Designing a minibinder against a GH16 domain-containing protein

A tyrosine stands out at the binding site of this GH16 domain-containing protein. It sits on a beta strand and offers a partner an aromatic ring, a hydroxyl group and an accessible backbone. None of the binders described here was made or assayed, so every structure and every effect on binding is a prediction.

Target sequence: MTADSSKSTPITYSPAATGATWSALGKSLVWAEEFDAPIEWGAKWVGDRTSAYRYANHNPDDNKLDWLDPGCVTVSGGVATFTATPAAHTLESGLQAWRTGLLTTEYTAEGFQVRTGDCAEIRLRLPSGNGAWPALWTWKDGGNEVDTFEYHPDNPHLLELSNHVNDACTYYTDAHAVVPGRWVTIASHYGEHCVDWYVDGRRVFRDGTGVGGDWSAYLILNLSLCAGAYHPAPSAPGPVTFAVGHLRVYR

Starting binder: KRITIEVDPEKNIMTIRVSPSPDDEDDENAVDLEYKVGPSDDPNTPKKVVIPGDIKDRNVVRYILRKRFGKHLNEELVEKIVDAIFATMELLNQ

Backbone model:
Amino acid sequence: MTADSSKSTPITYSPAATGATWSALGKSLVWAEEFDAPIEWGAKWVGDRTSAYRYANHNPDDNKLDWLDPGCVTVSGGVATFTATPAAHTLESGLQAWRTGLLTTEYTAEGFQVRTGDCAEIRLRLPSGNGAWPALWTWKDGGNEVDTFEYHPDNPHLLELSNHVNDACTYYTDAHAVVPGRWVTIASHYGEHCVDWYVDGRRVFRDGTGVGGDWSAYLILNLSLCAGAYHPAPSAPGPVTFAVGHLRVYR
Amino acid sequence: KRITIEVDPEKNIMTIRVSPSPDDEDDENAVDLEYKVGPSDDPNTPKKVVIPGDIKDRNVVRYILRKRFGKHLNEELVEKIVDAIFATMELLNQ
Repeated sequence: MTADSSKSTPITYSPAATGATWSALGKSLVWAEEFDAPIEWGAKWVGDRTSAYRYANHNPDDNKLDWLDPGCVTVSGGVATFTATPAAHTLESGLQAWRTGLLTTEYTAEGFQVRTGDCAEIRLRLPSGNGAWPALWTWKDGGNEVDTFEYHPDNPHLLELSNHVNDACTYYTDAHAVVPGRWVTIASHYGEHCVDWYVDGRRVFRDGTGVGGDWSAYLILNLSLCAGAYHPAPSAPGPVTFAVGHLRVYR
Repeated sequence: KRITIEVDPEKNIMTIRVSPSPDDEDDENAVDLEYKVGPSDDPNTPKKVVIPGDIKDRNVVRYILRKRFGKHLNEELVEKIVDAIFATMELLNQ
């Protein structure tokens, strides 16, 4: 044995870019999920429902195949893996559902919400499988949605960076930083007058609208599956996977 | 480069601004394109789409037009707009 096999390679993001940004803005860590321990179901995360889905645990809308199951999110070696496979359910659309993972702070004992001025930072590995649709986003009371990112591997170098508070949508393309199977750090600052998005510590977009002064929302981190409109559906019975190293909020 | 796409739902006009600056959509060398588009009652149509960065793949721009503005557009107009955007970006590279 020529290497220390008792250690996993840790999830690494570029600390010179992201850590310096938040400290320079006078922000401190106020909430984090490091995925170093089993998921605290009920206390910190709920994974069997979201108010964003028409039927709470599944959604036949929005080009999705999702049927939520907390067992689809597993933690090992400092990494959460979301694993989606075909489910034995038929959606209201007539399509076969896929069981998949979602983590929301809604319905939890902690009830954590991001609010105006917060920075959310995620370290993740972009999926490569057709049909994968990972996202980090916000939701409250039928709205307050900001997408820190959405990604579809069939557009391999493209992120969607949306502020739905004011019906804005941004696409960022970067063949260097945004690559299937590569780890990347993505962040958003929920400013009163501007939402800023960061990729590997560089601001890549600033909108001109922000979220307003009294905005708050629950976090959602999930792997959706595409139903086939605009993006291919999964082409094999699975699994489709997505990996996350951390999610941190600075205030 | 930066591409900014907006639809005025009262006038049914799509305005596309192609800026040579990734950080400034109002660069003095930015070029505006305008197209008359169809009406839409789709509440999910965004008011504004921004594409900052180095856009080389025509299929990505085509995909964005179809996904976000497809209710305003037919396929002939989509291809016309894609061609115009890339011709404009080529002109700005000179």

The binder had 94 residues, and every residue numbered above that belongs to the target. Its fourth strand paired with the target's strand through backbone hydrogen bonds from Lys48 and Val50 to Cys169, and from Val50 to that tyrosine, Tyr171. Its first helix presented Tyr63, Ile64, Lys67 and Arg68 to the surface around Tyr171 and Glu160. Each mutant was compared with the parent, meaning the best design up to that point.

The double swap I64F/K67W was strongly disfavored by the calculation. In the parent's helix, Ile64 rested against Tyr171, while Lys67 formed a salt bridge with Glu160 and lay against Tyr230. The mutant could not be placed reliably on the target. Two large rings may have crowded this face, but neither was tested alone.

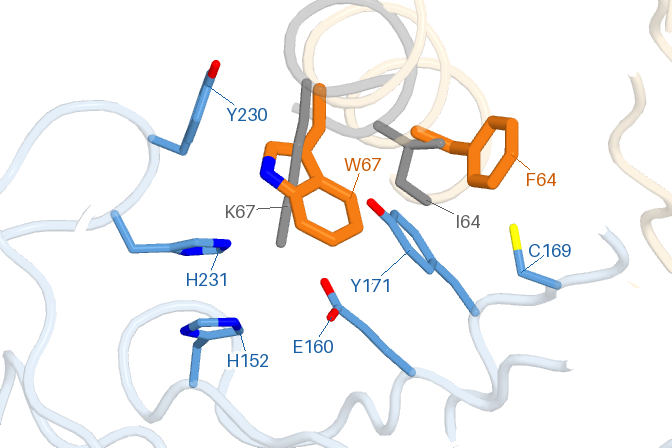
I64F/K67W is shown with old side chains in gray, new ones in orange, and target residues including Glu160, Tyr171 and Tyr230 in blue. The close-ups each come from a single predicted structure, whose polar contacts are dashed; some don't hold up in repeat predictions, and the text doesn't count them.

K47H ranked lower than the parent. Lys47, in the loop leading into the pairing strand, had leaned on Asp167 and shared a backbone hydrogen bond with it. Histidine could in principle make the same bond, but no dependable complex emerged to explain the loss.

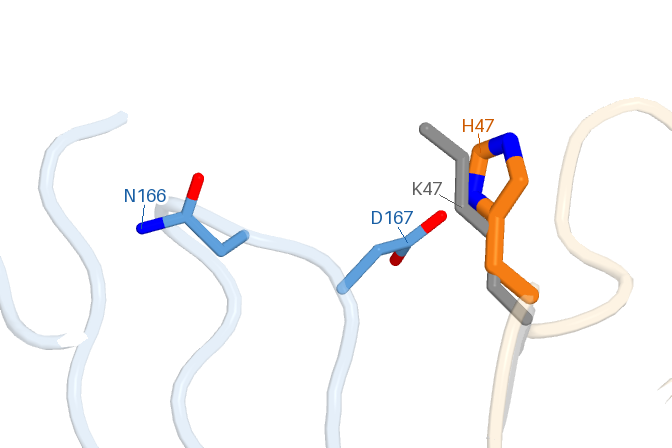
K47H is shown beside target Asn166 and Asp167.

N44D/V50T was predicted to boost binding greatly and became the parent. Loop position 44 had no persistent target contact before or after. On the strand, Thr50 kept the backbone bonds and the contact with Phe205, and also reached Thr170. Threonine has valine's branched, strand-friendly shape with an added hydroxyl, which may suit a polar neighbor, although the gain cannot be assigned to either swap.

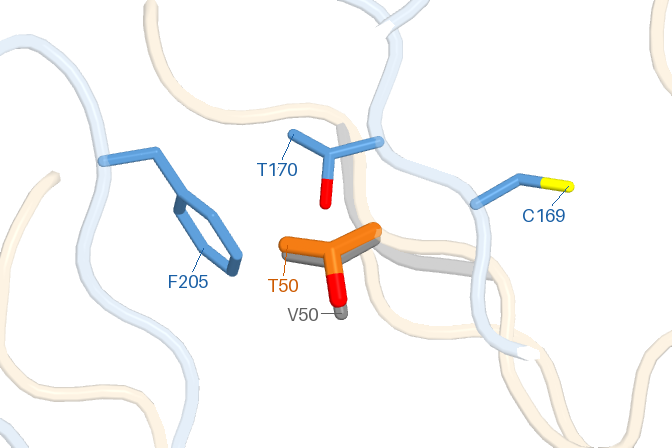
V50T is shown near target Cys169, Thr170 and Phe205, with the old binder superimposed on the new pose.

With V49A/Y63L, the design ranked far lower. Val49 on the strand had pressed against Tyr171, which alanine only grazed. Tyr63 on the helix had contacted Asn155, Leu158 and His231 and hydrogen bonded to Glu160 and His231, whereas leucine met only Tyr230. Lys47 also lost its packing against Asp167. Both swaps thinned the interface, so either could have been responsible.

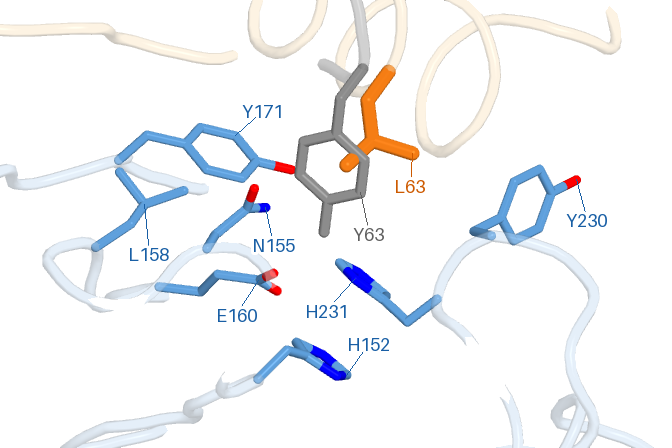
Y63L is shown among target residues including Asn155, Leu158, Glu160, Tyr230 and His231.

The calculation favored I64V, which was carried forward. Valine still met Tyr171 despite being one carbon smaller. Meanwhile Tyr63 gained contact with that ring, and Lys47 formed a salt bridge with Asp167. The smaller side chain may have let the helix settle more comfortably.

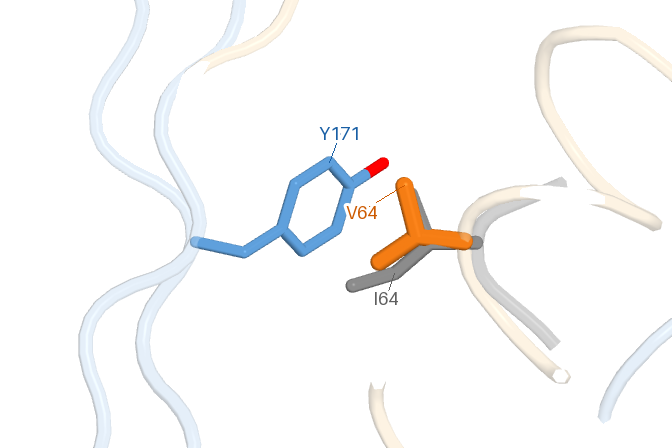
I64V is shown next to target Tyr171.

R68M was predicted to diminish binding sharply. From the helix, Arg68 had made a salt bridge with Glu160 and both a hydrogen bond and a packing contact with Tyr171. Methionine lay against Cys169 and Tyr171, and Ile51 gained contact with Tyr171, but the polar interactions vanished. Nonpolar contact alone was apparently a poor substitute.

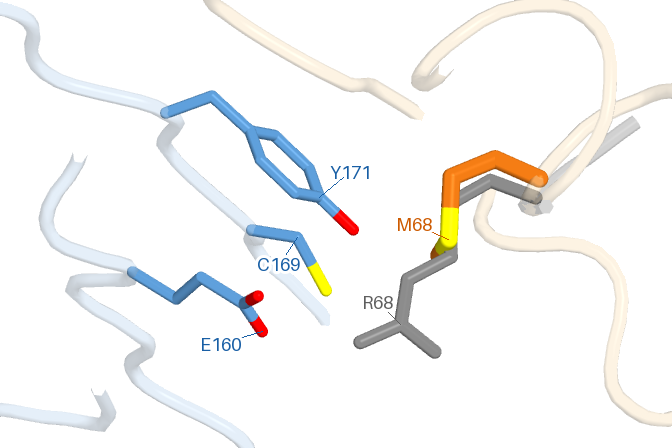
R68M is shown with target Glu160, Cys169 and Tyr171.

The Y63D mutant ranked far lower. The parent's Tyr63 spanned Leu158, Tyr171 and His231 and hydrogen bonded to the histidine, while aspartate merely brushed Tyr230. The strand's contacts shifted too, as Thr50 lost Phe205 and Pro52 traded Thr170 for Tyr171. A short, charged side chain probably could not cover a surface suited to an aromatic ring.

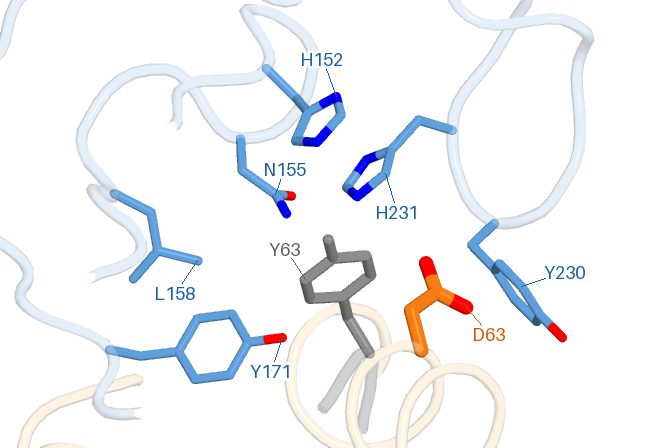
Y63D is shown near target Leu158, Tyr171, Tyr230 and His231.

K47R/R66K left the ranking essentially unchanged and was not kept. Arg47 preserved the backbone bond to Asp167 and added hydrogen bonding and packing with Asn166, but lacked lysine's salt bridge. Helix position 66 only skimmed Tyr230 with either residue. The gains and losses in the loop may have canceled.

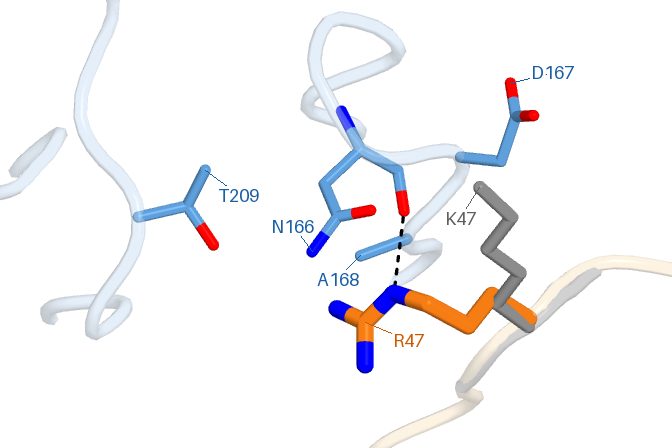
K47R is shown beside target Asn166, Asp167, Ala168 and Thr209.

The calculation strongly disfavored V64F/K67G. The swaps replaced the compact valine against Tyr171 and removed the lysine side chain that reached Glu160 and Tyr230, and no trustworthy binding geometry remained. Phenylalanine may have been too bulky, and glycine tends to destabilize helices, but their effects could not be separated.

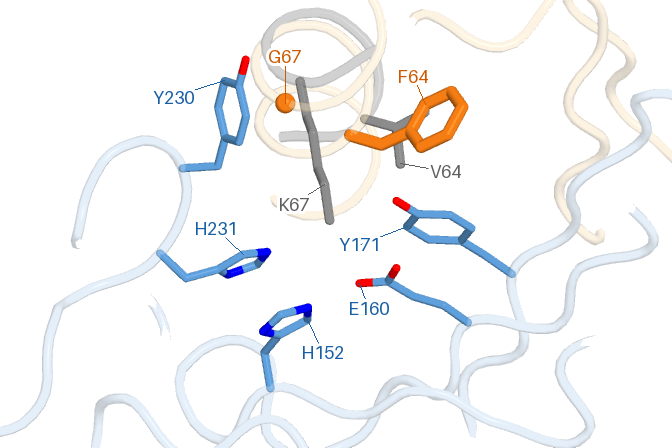
V64F/K67G is shown with target residues including Glu160, Tyr171 and Tyr230.

R68K ranked far below the parent. Lysine kept the salt bridge with Glu160 and still touched Tyr171, but it lost the hydrogen bond to that tyrosine. Positive charge was therefore not enough here, which suggested that the hydrogen bond mattered.

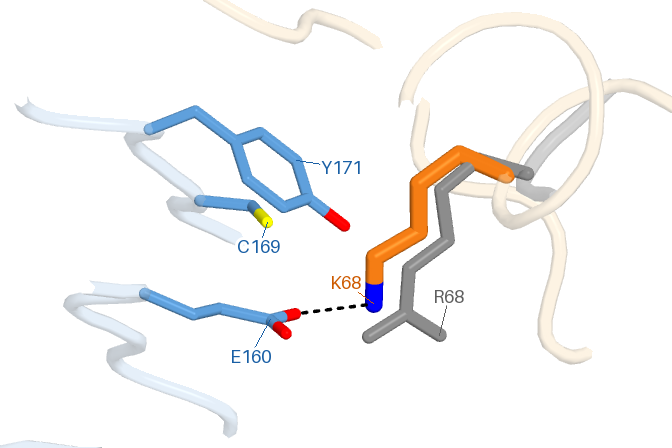
R68K is shown near target Glu160, Cys169 and Tyr171.

For K67A, the prediction was diminished binding. Alanine retained the helix's contact with Tyr230 but could not pair with Glu160. Since alanine suits helices well, the cost more likely came from losing lysine's charge or reach than from damage to the fold.

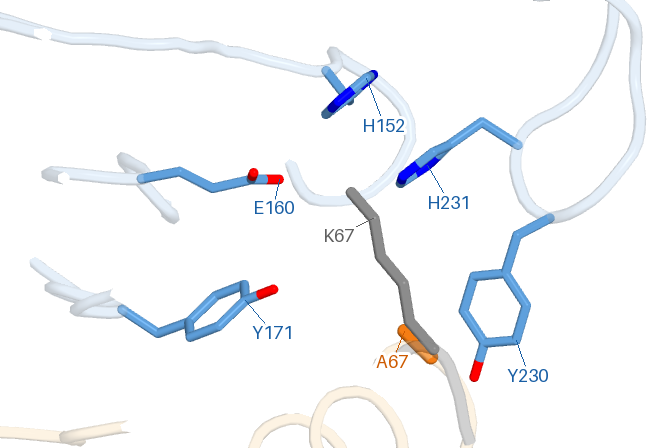
K67A is shown among target residues including Glu160, Tyr230 and His231.

R68L was heavily disfavored by the calculation. Leucine has no polar group to replace arginine's bonds to Tyr171 and Glu160. The mutant's placement was too uncertain for its contacts to be read, but the outcome matched that of the other nonpolar replacement, methionine.

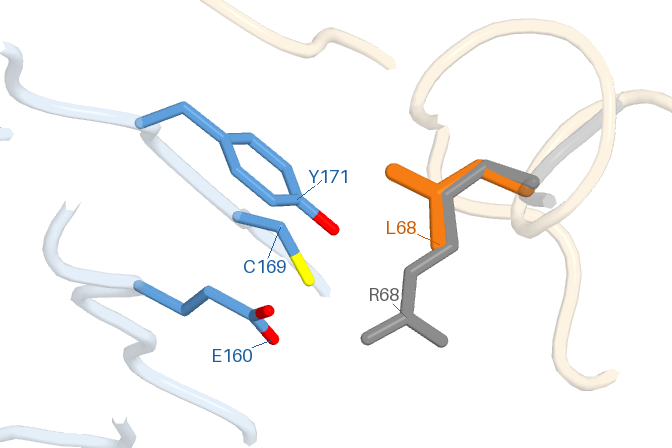
R68L is shown beside target Glu160, Cys169 and Tyr171.

K47D/V64A ranked much lower. Lys47 had formed a salt bridge with Asp167 and Val64 had rested on Tyr171, whereas the mutant gave no convincing complex. Repulsion between the aspartates and a gap beside the tyrosine were both plausible causes, and neither was isolated.

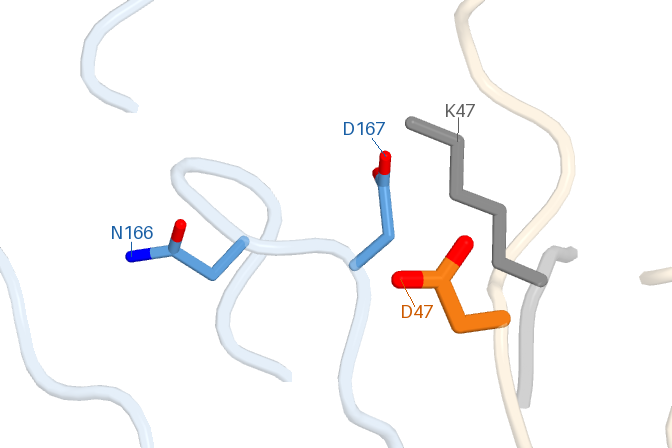
K47D is shown with target Asn166 and Asp167.

P46H was predicted to diminish binding greatly. Pro46 had only lightly touched Asp167 and Cys169, and histidine made no lasting contact. However, neighboring Lys47 lost its backbone bond to Asp167, and Arg68 lost its salt bridge with Glu160. Proline restricts the backbone, so its value may have lain in shaping the loop that leads into the strand.

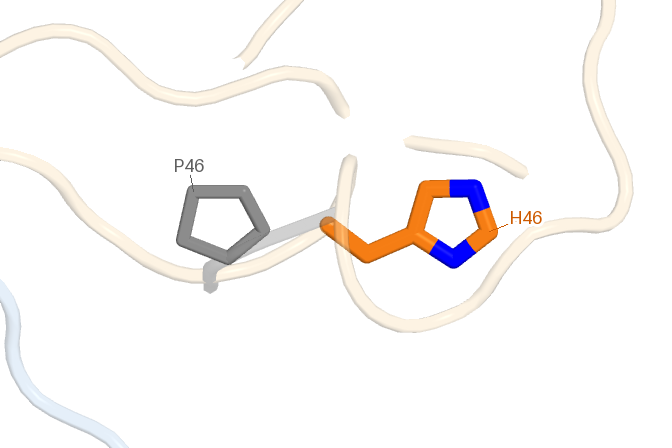
P46H is shown with the old binder superimposed on the new pose and no target residue near enough to draw.

R68Q ranked about level with the parent, which stayed in place. Glutamine kept the hydrogen bond and packing with Tyr171, although the salt bridge to Glu160 disappeared, as did the one between Lys47 and Asp167. This complemented the lysine mutant: keeping the hydrogen bond without the charge was tolerated, while the reverse was not. The bond to Tyr171 thus appeared to be the more important feature.

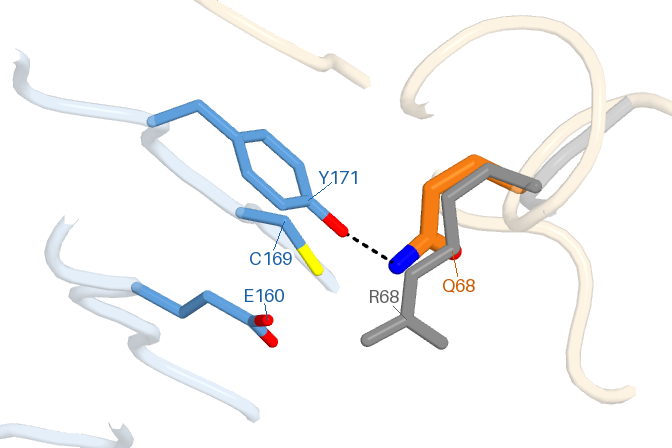
R68Q is shown with target Glu160, Cys169 and Tyr171.

P52F/R68Q made no clear difference to the ranking and was not adopted. Gln68 again bonded to Tyr171. On the strand, Phe52 kept proline's contacts with Thr170, Tyr172 and Phe205, added Tyr171 and Val204, and made backbone bonds to Tyr171 and Thr173. Asp54 also paired with the Thr173 backbone, and Ile51 met Tyr171. The contacts did not explain why this larger interface brought no gain.

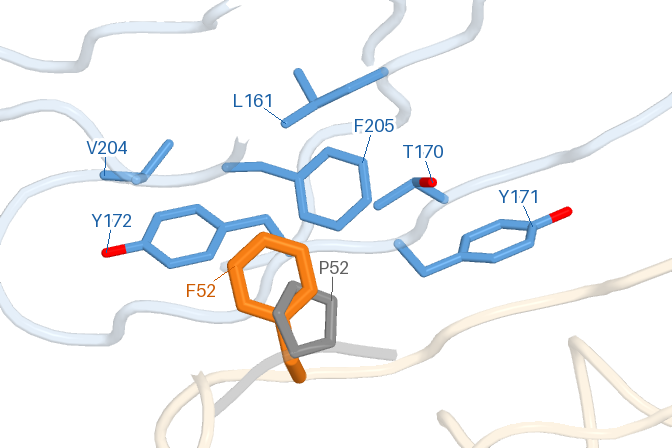
P52F is shown among target residues including Thr170, Tyr171, Tyr172, Val204 and Phe205.

P52V ranked higher and became the parent. Unlike proline, valine has a backbone NH to donate, and the strand pairing lengthened: Val52 bonded to Tyr171 and Thr173, and Asp54 to Thr173. Valine's side chain kept only the Tyr172 contact. Elsewhere, Ile51 met Tyr171, Arg68 shifted its packing from Tyr171 to Cys169, and Lys47 lost its salt bridge. Longer pairing probably helped, but the phenylalanine mutant had it too, so valine's compact, strand-favoring shape may also have mattered.

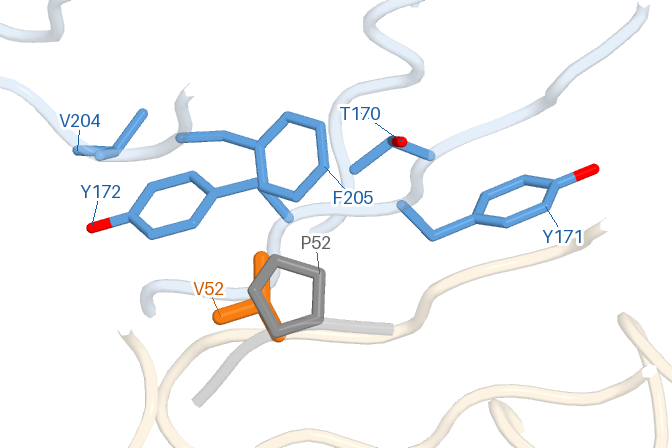
P52V is shown near target Thr170, Tyr171, Tyr172, Val204 and Phe205.

The best design overall carried N44D/V50T/P52V/I64V. It ranked far higher than the starting binder, and its interface was predicted with confidence.

Final binder: KRITIEVDPEKNIMTIRVSPSPDDEDDENAVDLEYKVGPSDDPDTPKKVTIVGDIKDRNVVRYVLRKRFGKHLNEELVEKIVDAIFATMELLNQ

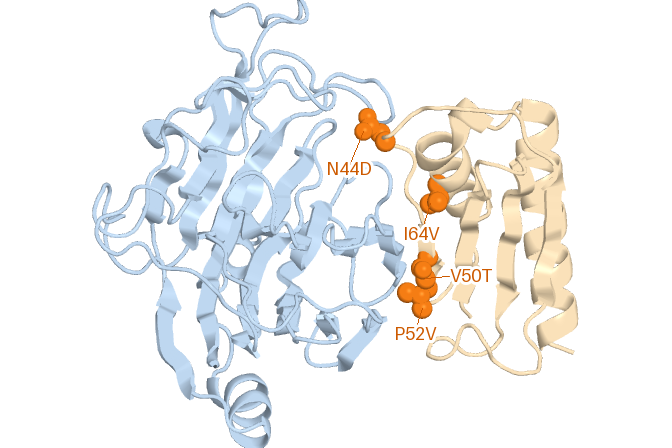
The whole final complex is shown with the target in pale blue, the binder in pale orange, and side chains that differ from the start as orange spheres.

Taken together, the predictions favored a binder that paired its backbone with the target from Asp167 to Thr173 and surrounded Tyr171 from both strand and helix. In the entry loop they favored proline at 46 and a long, positive side chain at 47, with histidine disfavored at both. Along the strand they favored branched residues, most clearly valine at 52. Val49 and Thr50 fit that pattern, but those positions were varied only in double swaps, and Thr50 arrived together with Asp44.

On the helix, the predictions favored tyrosine at 63 to cover Leu158 and His231, a compact valine at 64, and lysine at 67, although its salt bridge with Glu160 was absent from the final model. Position 68 called for a side chain that hydrogen bonded to Tyr171, either arginine or glutamine. The computed results argued against shrinking residue 63 or 67, against methionine, leucine or lysine at 68, and, less certainly, against a bulky ring at 64.